Researcher: The surface this antibody Fv covers is a largely hydrophobic patch of helices and loops, with a few charged side chains. It belongs to a sigma factor-like helix-turn-helix DNA-binding protein from Lysobacter.

The target is: MDADFPLPLDKRLPTPAERVWAEFLSVLDALPPTARAAFMLHDVFGATLEDVSLVLGQPPAACGEHLATARRCAHEHARRLASPTRPS

The starting design is: VH: EVQLVESGPALVKPTQTLTLTCSFSGFSLSSSAAGVSWIRQPPGKALEWLALIAAFDEFEYITYSSSLKTRLTISKDTSKSQVVLTMTNMDPVDTATYYCARLPFVFPPGQGVFDLWGRGTLVTVSS VL: QPVLTQPPSASGTPGQRVTISCSGSSSLLEKNPVSWYQQVPGTAPKLLIYGNNKRPSGVPDRFSGSKSATSASLAISGLQSEDEADYYCAALKRTGSLQYVFGGGTKLTVL

Folding the sequences together gives this model.
């Protein structure tokens, strides 16, 4: 399975890379919706903190705390699994 | 099985408001971590990005082309798997083929690409 | 003026290597990956290159991409008549609100 192509929604058998992403996303599911949204917008999609602030309806400082929470949980999950180096 | 289809009027008079609908199947915005954009192309001219909408649980992210922001509104109807673009005060220079396209967020993350496009719909603006 | 600048046309003969340039500011291109789209006349664009130099599944390896601080380049080796199309570079601009930017396009003619 070629993992270089953007993921088709109807893919039947995930590649190893897709399985790693599914595990990562499952960690994010345990987060409050605000922390998960902040992380997906900023760290994954690349939106600015100002955009995150507008989307969440919260000041930038609160959004920064949400990001820190999400990053800490993702990092801790990766270390507990003794998984390959870093979540991507 | 995964597709997007544009629909809307083929002809619009100057000053009228254009409403275009993107109907998509085989994915959802929130569960697939994807956005939908509108892009237009005047006949024989370059592609021009118009707007993006993406969904994250109960939140949505919307951004517009800075030059057209005052004329555009993008929205979603999750129950119908549709994204709608409204563009006000149409002018003959807005004659173009209008495309909707998917922008996936997750795989590969952060790349900002349109991996799936509709066939486009031609909108002519004439008096 | 356009944020991403491409030559309006390019040409080559079958079997040749041609390149298409895409110029932009260092603040844009250093921070943001470039993608390329192929548009055969009468059809919708199709993703050709992403992440500066990566090919989606199904895109022949004779298509390649590269990027420097102020320029991106699409190269087509072993040029074929079916490569006659318009080619667009694009990038996601992440200053302020997110903006998606296309280059002006290059019409490739295969002689």
């Amino acid at each position: 399975m070629d993992a270089d192509f953007p993921l088709p929604l109807d893919k039947r058998l995930p590649t190893p890379a897709e399985r790693v992403w599914a595990e990562f996303l499952s960690v994010l599911d345990a987060l409050p919706p605000t922390a998960r949204a902040a992380f997906m917008l900023h760290d994954v999609f690349g939106a600015t903190l100002e955009d995150v602030s507008l989307v969440l309806g919260q000041p930038p400082a609160a959004c920064g705390e949400h990001l820190a929470t999400a990053r800490r949980c993702a990092h801790e999950h990766a270390r507990r699994l003794a998984s390959p180096t870093r979540p991507s | 099985e995964v597709q997007l289809v544009e629909s809307g009027p083929a002809l619009v008079k100057p000053t009228q408001t254009l409403t275009l609908t993107c109907s998509f199947s085989g994915f959802s915005l929130s569960s697939s971590a994807a956005g939908v954009s509108w892009i237009r192309q005047p006949p024989g001219k370059a592609l021009e990005w118009l707007a993006l909408i993406a969904a994250f649980d109960e939140f949505e992210y919307i951004t517009y082309s800075s030059s057209l922001k005052t004329r555009l509104t993008i929205s979603k109807d999750t129950s119908k798997s549709q994204v709608v673009l409204t563009m006000t005060n149409m002018d003959p220079v807005d004659t173009a083929t209008y495309y909707c396209a998917r922008l996936p967020f997750v795989f590969p993350p952060g790349q900002g690409v349109f991996d799936l496009w509709g066939r486009g719909t031609l909108v002519t603006v004439s008096s | 003026q356009p944020v991403l600048t491409q030559p309006p046309s390019a040409s080559g003969t079958p079997g040749q290597r041609v390149t298409i340039s895409c110029s932009g500011s260092s603040s844009l291109l250093e921070k943001n990956p470039v993608s390329w789209y192929q548009q055969v006349p009468g059809t919708a664009p199709k993703l050709l290159i992403y992440g500066n130099n990566k090919r989606p599944s199904g895109v022949p390896d004779r298509f390649s991409g590269s990027k420097s601080a102020t320029s991106a380049s699409l190269a087509i080796s072993g040029l074929q008549s079916e490569d006659e199309a318009d080619y667009y570079c694009a990038a996601l601009k992440r200053t302020g609100s997110l903006q998606y930017v296309f280059g002006g396009g290059t019409k490739l003619t295969v002689l």

How do they meet?

Modeller: Every structure and effect on binding here is a model's prediction, untested by any assay. With each chain numbered sequentially, heavy-chain CDR-H2 covers target Pro33, Ala37 and Leu41, while CDR-H3 reaches target Trp21, Val44 and Phe45. Light-chain CDR-L3 also meets Phe45.

Researcher: Heavy-chain Pro109, in CDR-H3, grazes target Val44. What does Pro109Thr do?

Modeller: Predicted binding is reduced, and the mutant has no reliable pose. Proline restricts the backbone, so it may help shape this loop.

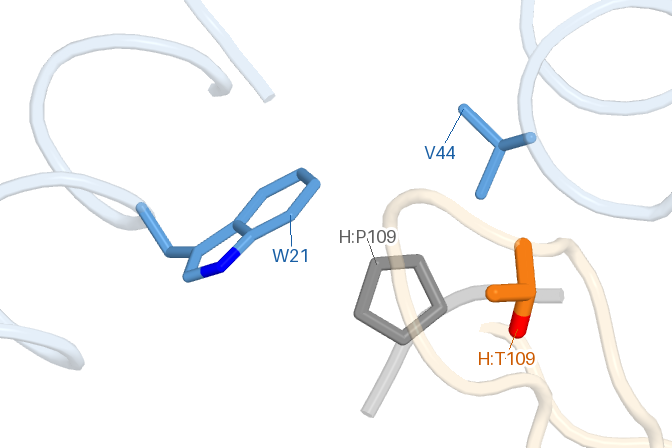
Heavy-chain Pro109Thr near target Trp21 and Val44, with the old side chain gray, the new one orange and target residues blue. Dashes in these pictures mark polar contacts in a single prediction; the description keeps to bonds found in a majority of the models.

Researcher: And heavy-chain Ser32Thr/Leu52Pro/Phe105Ile? Only Phe105, in CDR-H3, has a steady partner, target Phe45.

Modeller: This is predicted to destabilize the complex greatly, and no dependable pose emerges. Proline might distort CDR-H2, but the changes cannot be separated.

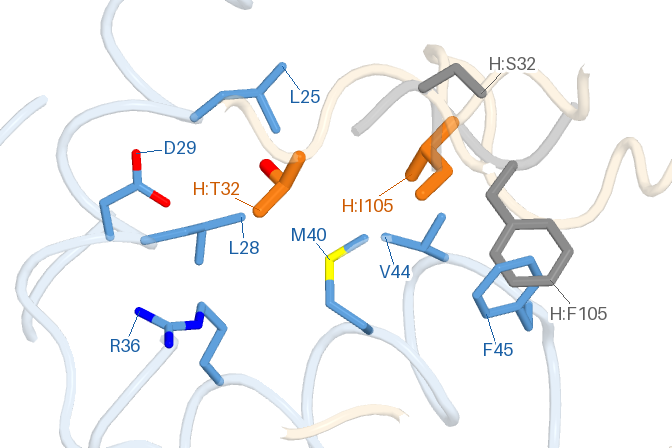
Heavy-chain Phe105Ile and Ser32Thr, with target residues including Met40 and Phe45.

Researcher: Heavy-chain Arg102 rests against target Leu9, while Pro108 has no lasting contact. What about Arg102Leu/Pro108Leu?

Modeller: Predicted binding is reduced. CDR-H3 loses a charge and a proline, but the placement is too uncertain to say which matters.

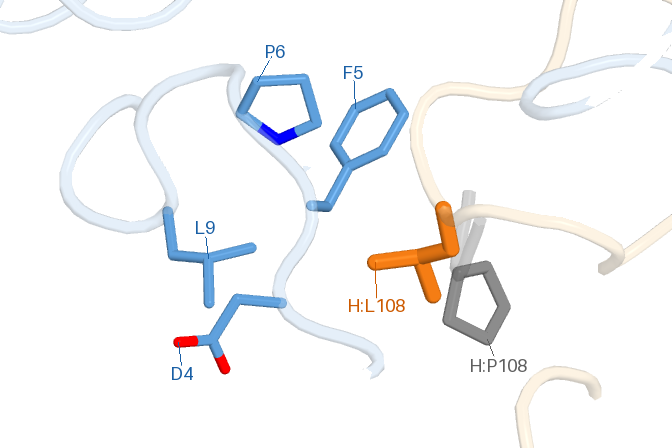
Heavy-chain Pro108Leu with target Asp4, Phe5, Pro6 and Leu9.

Researcher: Take heavy-chain Gly26Gln/Phe105Ser with light-chain Ser57Val. Again only Phe105 steadily touches the target, at Phe45.

Modeller: The mutant is predicted to destabilize the complex. Without a trustworthy pose, contacts offer no explanation.

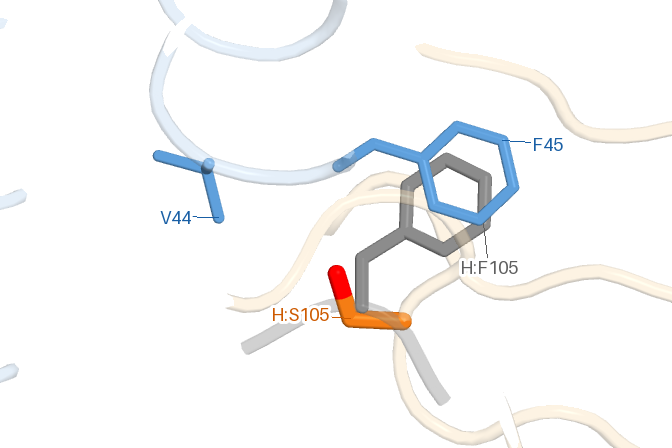
Heavy-chain Phe105Ser beside target Val44 and Phe45.

Researcher: What of heavy-chain Asp115Tyr with light-chain Leu92Ile? The aspartate brushes target Pro6 and Leu7, and the leucine brushes target Phe45.

Modeller: Predicted binding is reduced, with an uncertain pose and no clear cause. The starting design remains the running best.

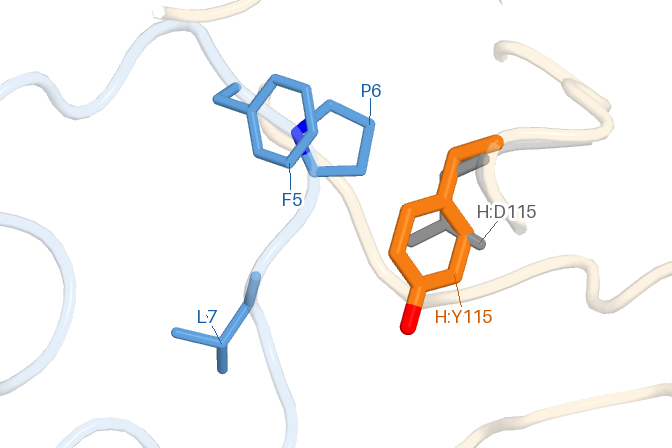
Heavy-chain Asp115Tyr with target Phe5, Pro6 and Leu7.

Researcher: Light-chain Pro56, in CDR-L2, has no steady partner. How does Pro56Leu fare?

Modeller: Predicted binding is improved, making this the running best. The leucine has no steady partner either, but the pose shifts and heavy-chain Val106 gains contact with target Leu25. The benefit seems indirect, perhaps through a freer backbone.

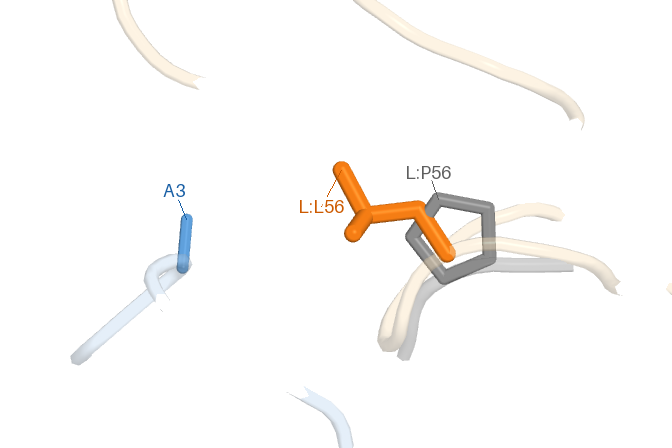
Light-chain Pro56Leu with target Ala3.

Researcher: In that design, heavy-chain Phe107 and Pro109 both lie against target Trp21. What happens with Phe107Leu/Pro109Ile?

Modeller: The pair is predicted to destabilize the complex. Ile109 stays on Trp21, while Leu107 meets target Glu18 instead. Losing either aromatic packing or proline's rigidity could be responsible.

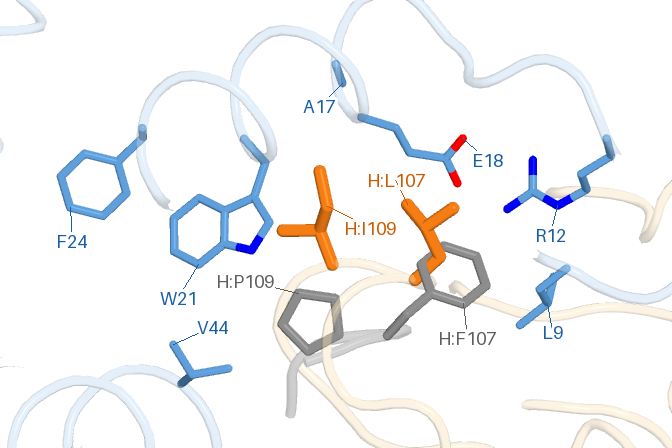
Heavy-chain Phe107Leu/Pro109Ile, with target residues including Glu18 and Trp21.

Researcher: And heavy-chain Pro109Phe with light-chain Leu98Ala? The proline touches target Trp21, and the CDR-L3 leucine touches target Phe45 and Ala47.

Modeller: Predicted binding is reduced. Phe109 finds no stable contact, and Ala98 meets target Gly46 instead. The pose shifts, making some new contacts but drawing CDR-H2 off target Pro33 and Thr34, which may contribute.

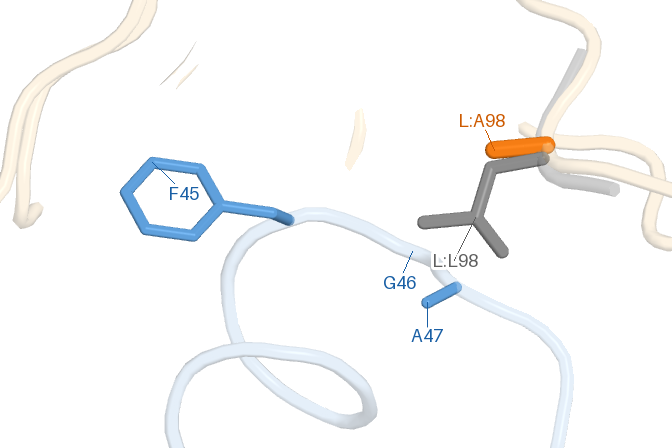
Light-chain Leu98Ala beside target Phe45, Gly46 and Ala47.

Researcher: Light-chain Ser97 only skims target Asp51. What does Ser97Gly do?

Modeller: It is predicted to destabilize the complex. Glycine still skims Asp51, and light-chain Leu56 gains target Leu9, so the contacts don't explain the loss.

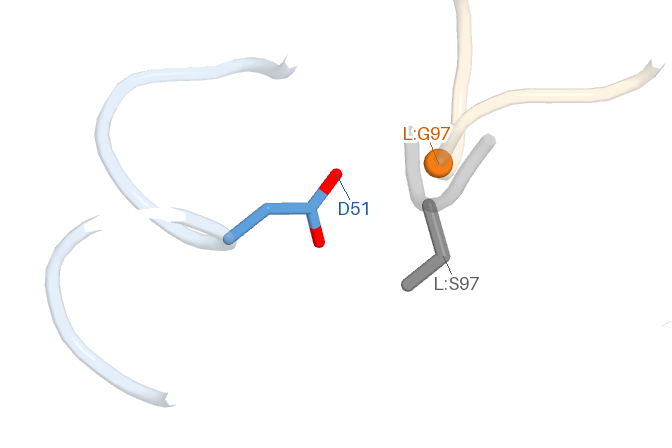
Light-chain Ser97Gly near target Asp51.

Researcher: Suppose light-chain Ser97Thr comes with heavy-chain Tyr61Asn. That CDR-H2 tyrosine lies against target Leu41, Asp51 and Val55.

Modeller: Predicted binding is essentially unchanged, so the running best stands. In a different pose, Asn61 hydrogen-bonds to the backbone of target Leu54 and touches Val55, while Thr97 has no steady contact. The new bond may offset lost ring packing.

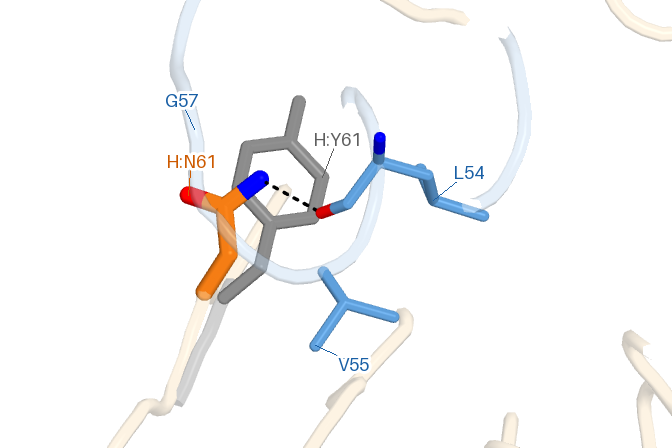
Heavy-chain Tyr61Asn with target Leu54, Val55 and Gly57.

Researcher: What about heavy-chain Phe105Thr/Pro108Gly/Gly110Tyr? Phe105 sits on target Met40 and Phe45, Pro108 has no steady partner, and Gly110 grazes target Val44.

Modeller: This is predicted to stabilize the complex and becomes the running best. Thr105 makes a backbone hydrogen bond to target Trp21 and touches Val44 and Phe45, while Tyr110 bonds backbone to backbone with Val44. The pose shifts, trading some CDR-H2 contacts and letting light-chain Tyr50 hydrogen-bond to target Glu18. A reshaped CDR-H3 may fit better, though no single change can take the credit.

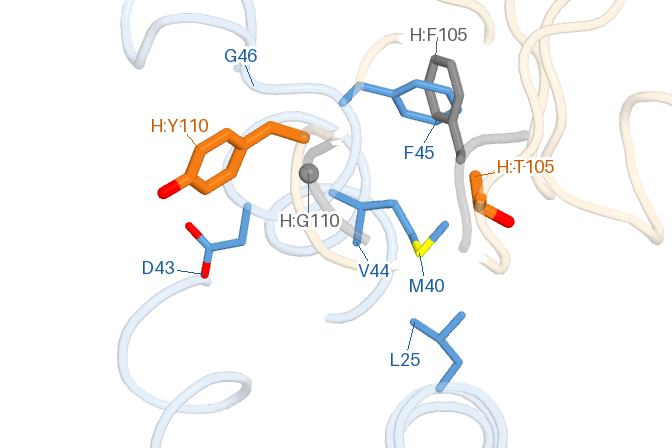
Heavy-chain Phe105Thr and Gly110Tyr, with target residues including Met40, Val44 and Phe45.

Researcher: Heavy-chain Phe59, in CDR-H2, nestles against target Ala37, Val55 and Leu56. And Phe59Pro?

Modeller: Predicted binding is sharply reduced, with no reliable placement. Proline probably cannot cover that hydrophobic patch as an aromatic ring does, and it may bend the loop.

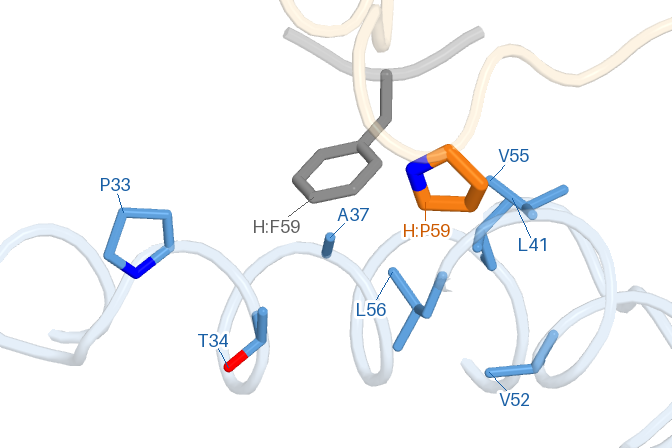
Heavy-chain Phe59Pro, with target residues including Ala37, Val55 and Leu56.

Researcher: Consider heavy-chain Pro109Val with light-chain Leu56Glu. The proline rests on target Trp21, and the leucine now brushes target Pro6 and Arg12.

Modeller: Together they are predicted to destabilize the complex severely, leaving the pose unresolved. That fits a shaping role for Pro109, although the new charge may also cost something.

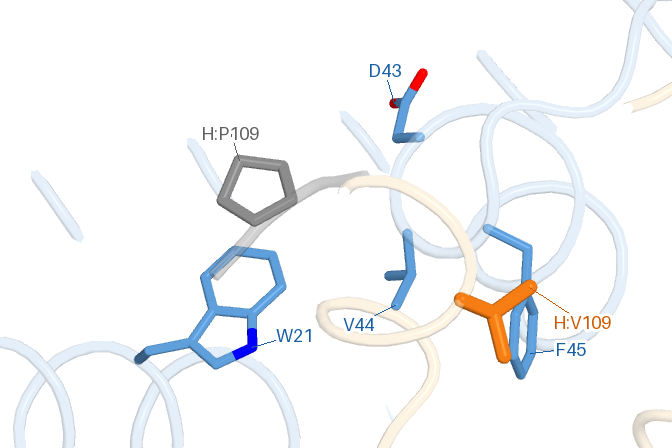
Heavy-chain Pro109Val with target Trp21, Asp43, Val44 and Phe45.

Researcher: Heavy-chain Ala54 touches target Phe45, and Tyr110 has its backbone bond to target Val44. What does Ala54Leu/Tyr110His do?

Modeller: Predicted binding is improved, and both changes join the running best. Leu54 keeps the Phe45 contact, and heavy-chain Ala34 gains one. His110 retains the backbone bond, packs against Val44 and adds a hydrogen bond to the backbone of target Asp43. Fuller hydrophobic cover and the added polar bond could both help.

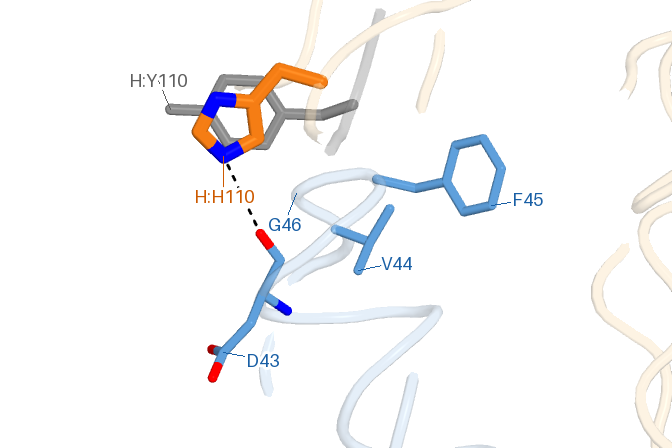
Heavy-chain Tyr110His beside target Asp43, Val44, Phe45 and Gly46.

Researcher: How about heavy-chain Asp115Pro with light-chain Leu98Met? The aspartate grazes target Leu9, and the leucine lies on target Phe45.

Modeller: Predicted binding is greatly reduced, even though Pro115 packs against Leu9 and Met98 reaches target Phe45 and Ala47. As the pose shifts, heavy-chain Ala34 loses Phe45 and heavy-chain Phe59 loses target Ala37. Proline may strain the base of CDR-H3, but its effect is not isolated.

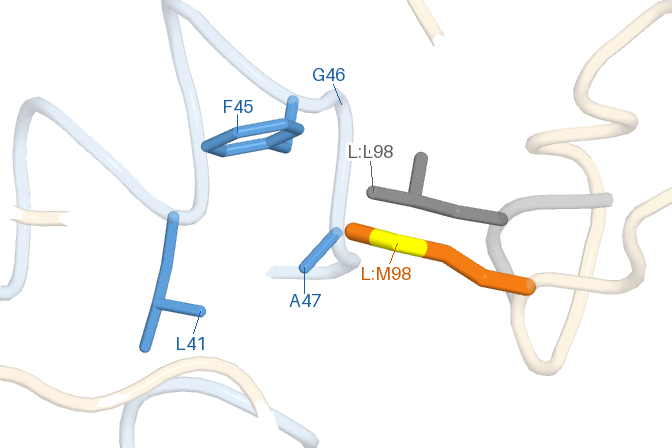
Light-chain Leu98Met with target Leu41, Phe45, Gly46 and Ala47.

Researcher: And heavy-chain Phe59Tyr/Phe107Ser? Phe59 covers target Pro33, Thr34, Ala37, Val55 and Leu56, while Phe107 meets target Leu9 and Glu18.

Modeller: This mutant is predicted to destabilize the complex. Tyr59 keeps all those partners except Ala37, while Ser107 merely brushes target Phe5 and Trp21. The pose shifts, and heavy-chain His110 loses its bond to target Asp43. Serine may be too small to replace the ring, though the tyrosine could share the cost.

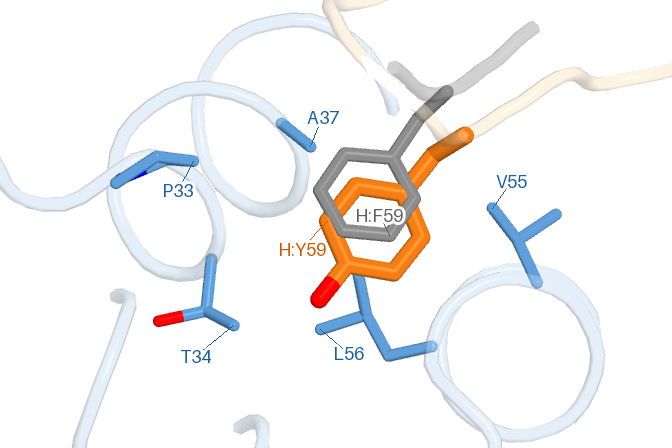
Heavy-chain Phe59Tyr with target Pro33, Thr34, Ala37, Val55 and Leu56.

Researcher: Which design is best overall?

Modeller: The one carrying heavy-chain Ala54Leu/Phe105Thr/Pro108Gly/Gly110His and light-chain Pro56Leu. Its predicted binding is greatly improved over the start, with moderate confidence in the modelled interface.

Its sequence is: VH: EVQLVESGPALVKPTQTLTLTCSFSGFSLSSSAAGVSWIRQPPGKALEWLALILAFDEFEYITYSSSLKTRLTISKDTSKSQVVLTMTNMDPVDTATYYCARLPTVFGPHQGVFDLWGRGTLVTVSS VL: QPVLTQPPSASGTPGQRVTISCSGSSSLLEKNPVSWYQQVPGTAPKLLIYGNNKRLSGVPDRFSGSKSATSASLAISGLQSEDEADYYCAALKRTGSLQYVFGGGTKLTVL

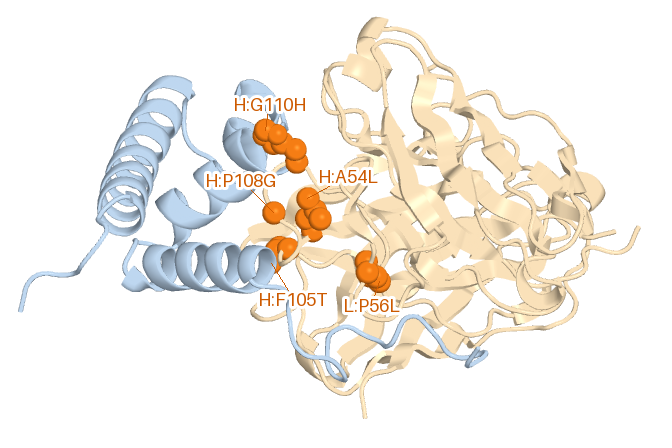
The whole final complex, with the target pale blue, the binder pale orange and side chains that differ from the start as orange spheres.

Researcher: So what does this target want from a binder?

Modeller: The predictions favor hydrophobic cover around target Phe45, supplied by heavy-chain Leu54, Phe56 and Leu103 and light-chain Leu98. They also favor phenylalanine at heavy-chain position 59, over target Ala37, Val55 and Leu56. Heavy-chain Asp57 and Arg102 add modelled salt bridges to target Arg36 and Asp10, though neither is tested alone.

In heavy-chain CDR-H3, the favored combination has small residues at 105 and 108, Phe107 against target Leu9, Pro109 against target Trp21, and His110 hydrogen-bonding to the target backbone at Asp43 and Val44. In the light chain, leucine is preferred to proline at 56, and serine to glycine at 97.

The predictions argue against replacing heavy-chain Pro109 or putting proline at heavy-chain 59. Less certainly, since those changes come in combinations, they discourage shrinking heavy-chain Phe107, replacing light-chain Leu98, or introducing proline at heavy-chain 52 or 115.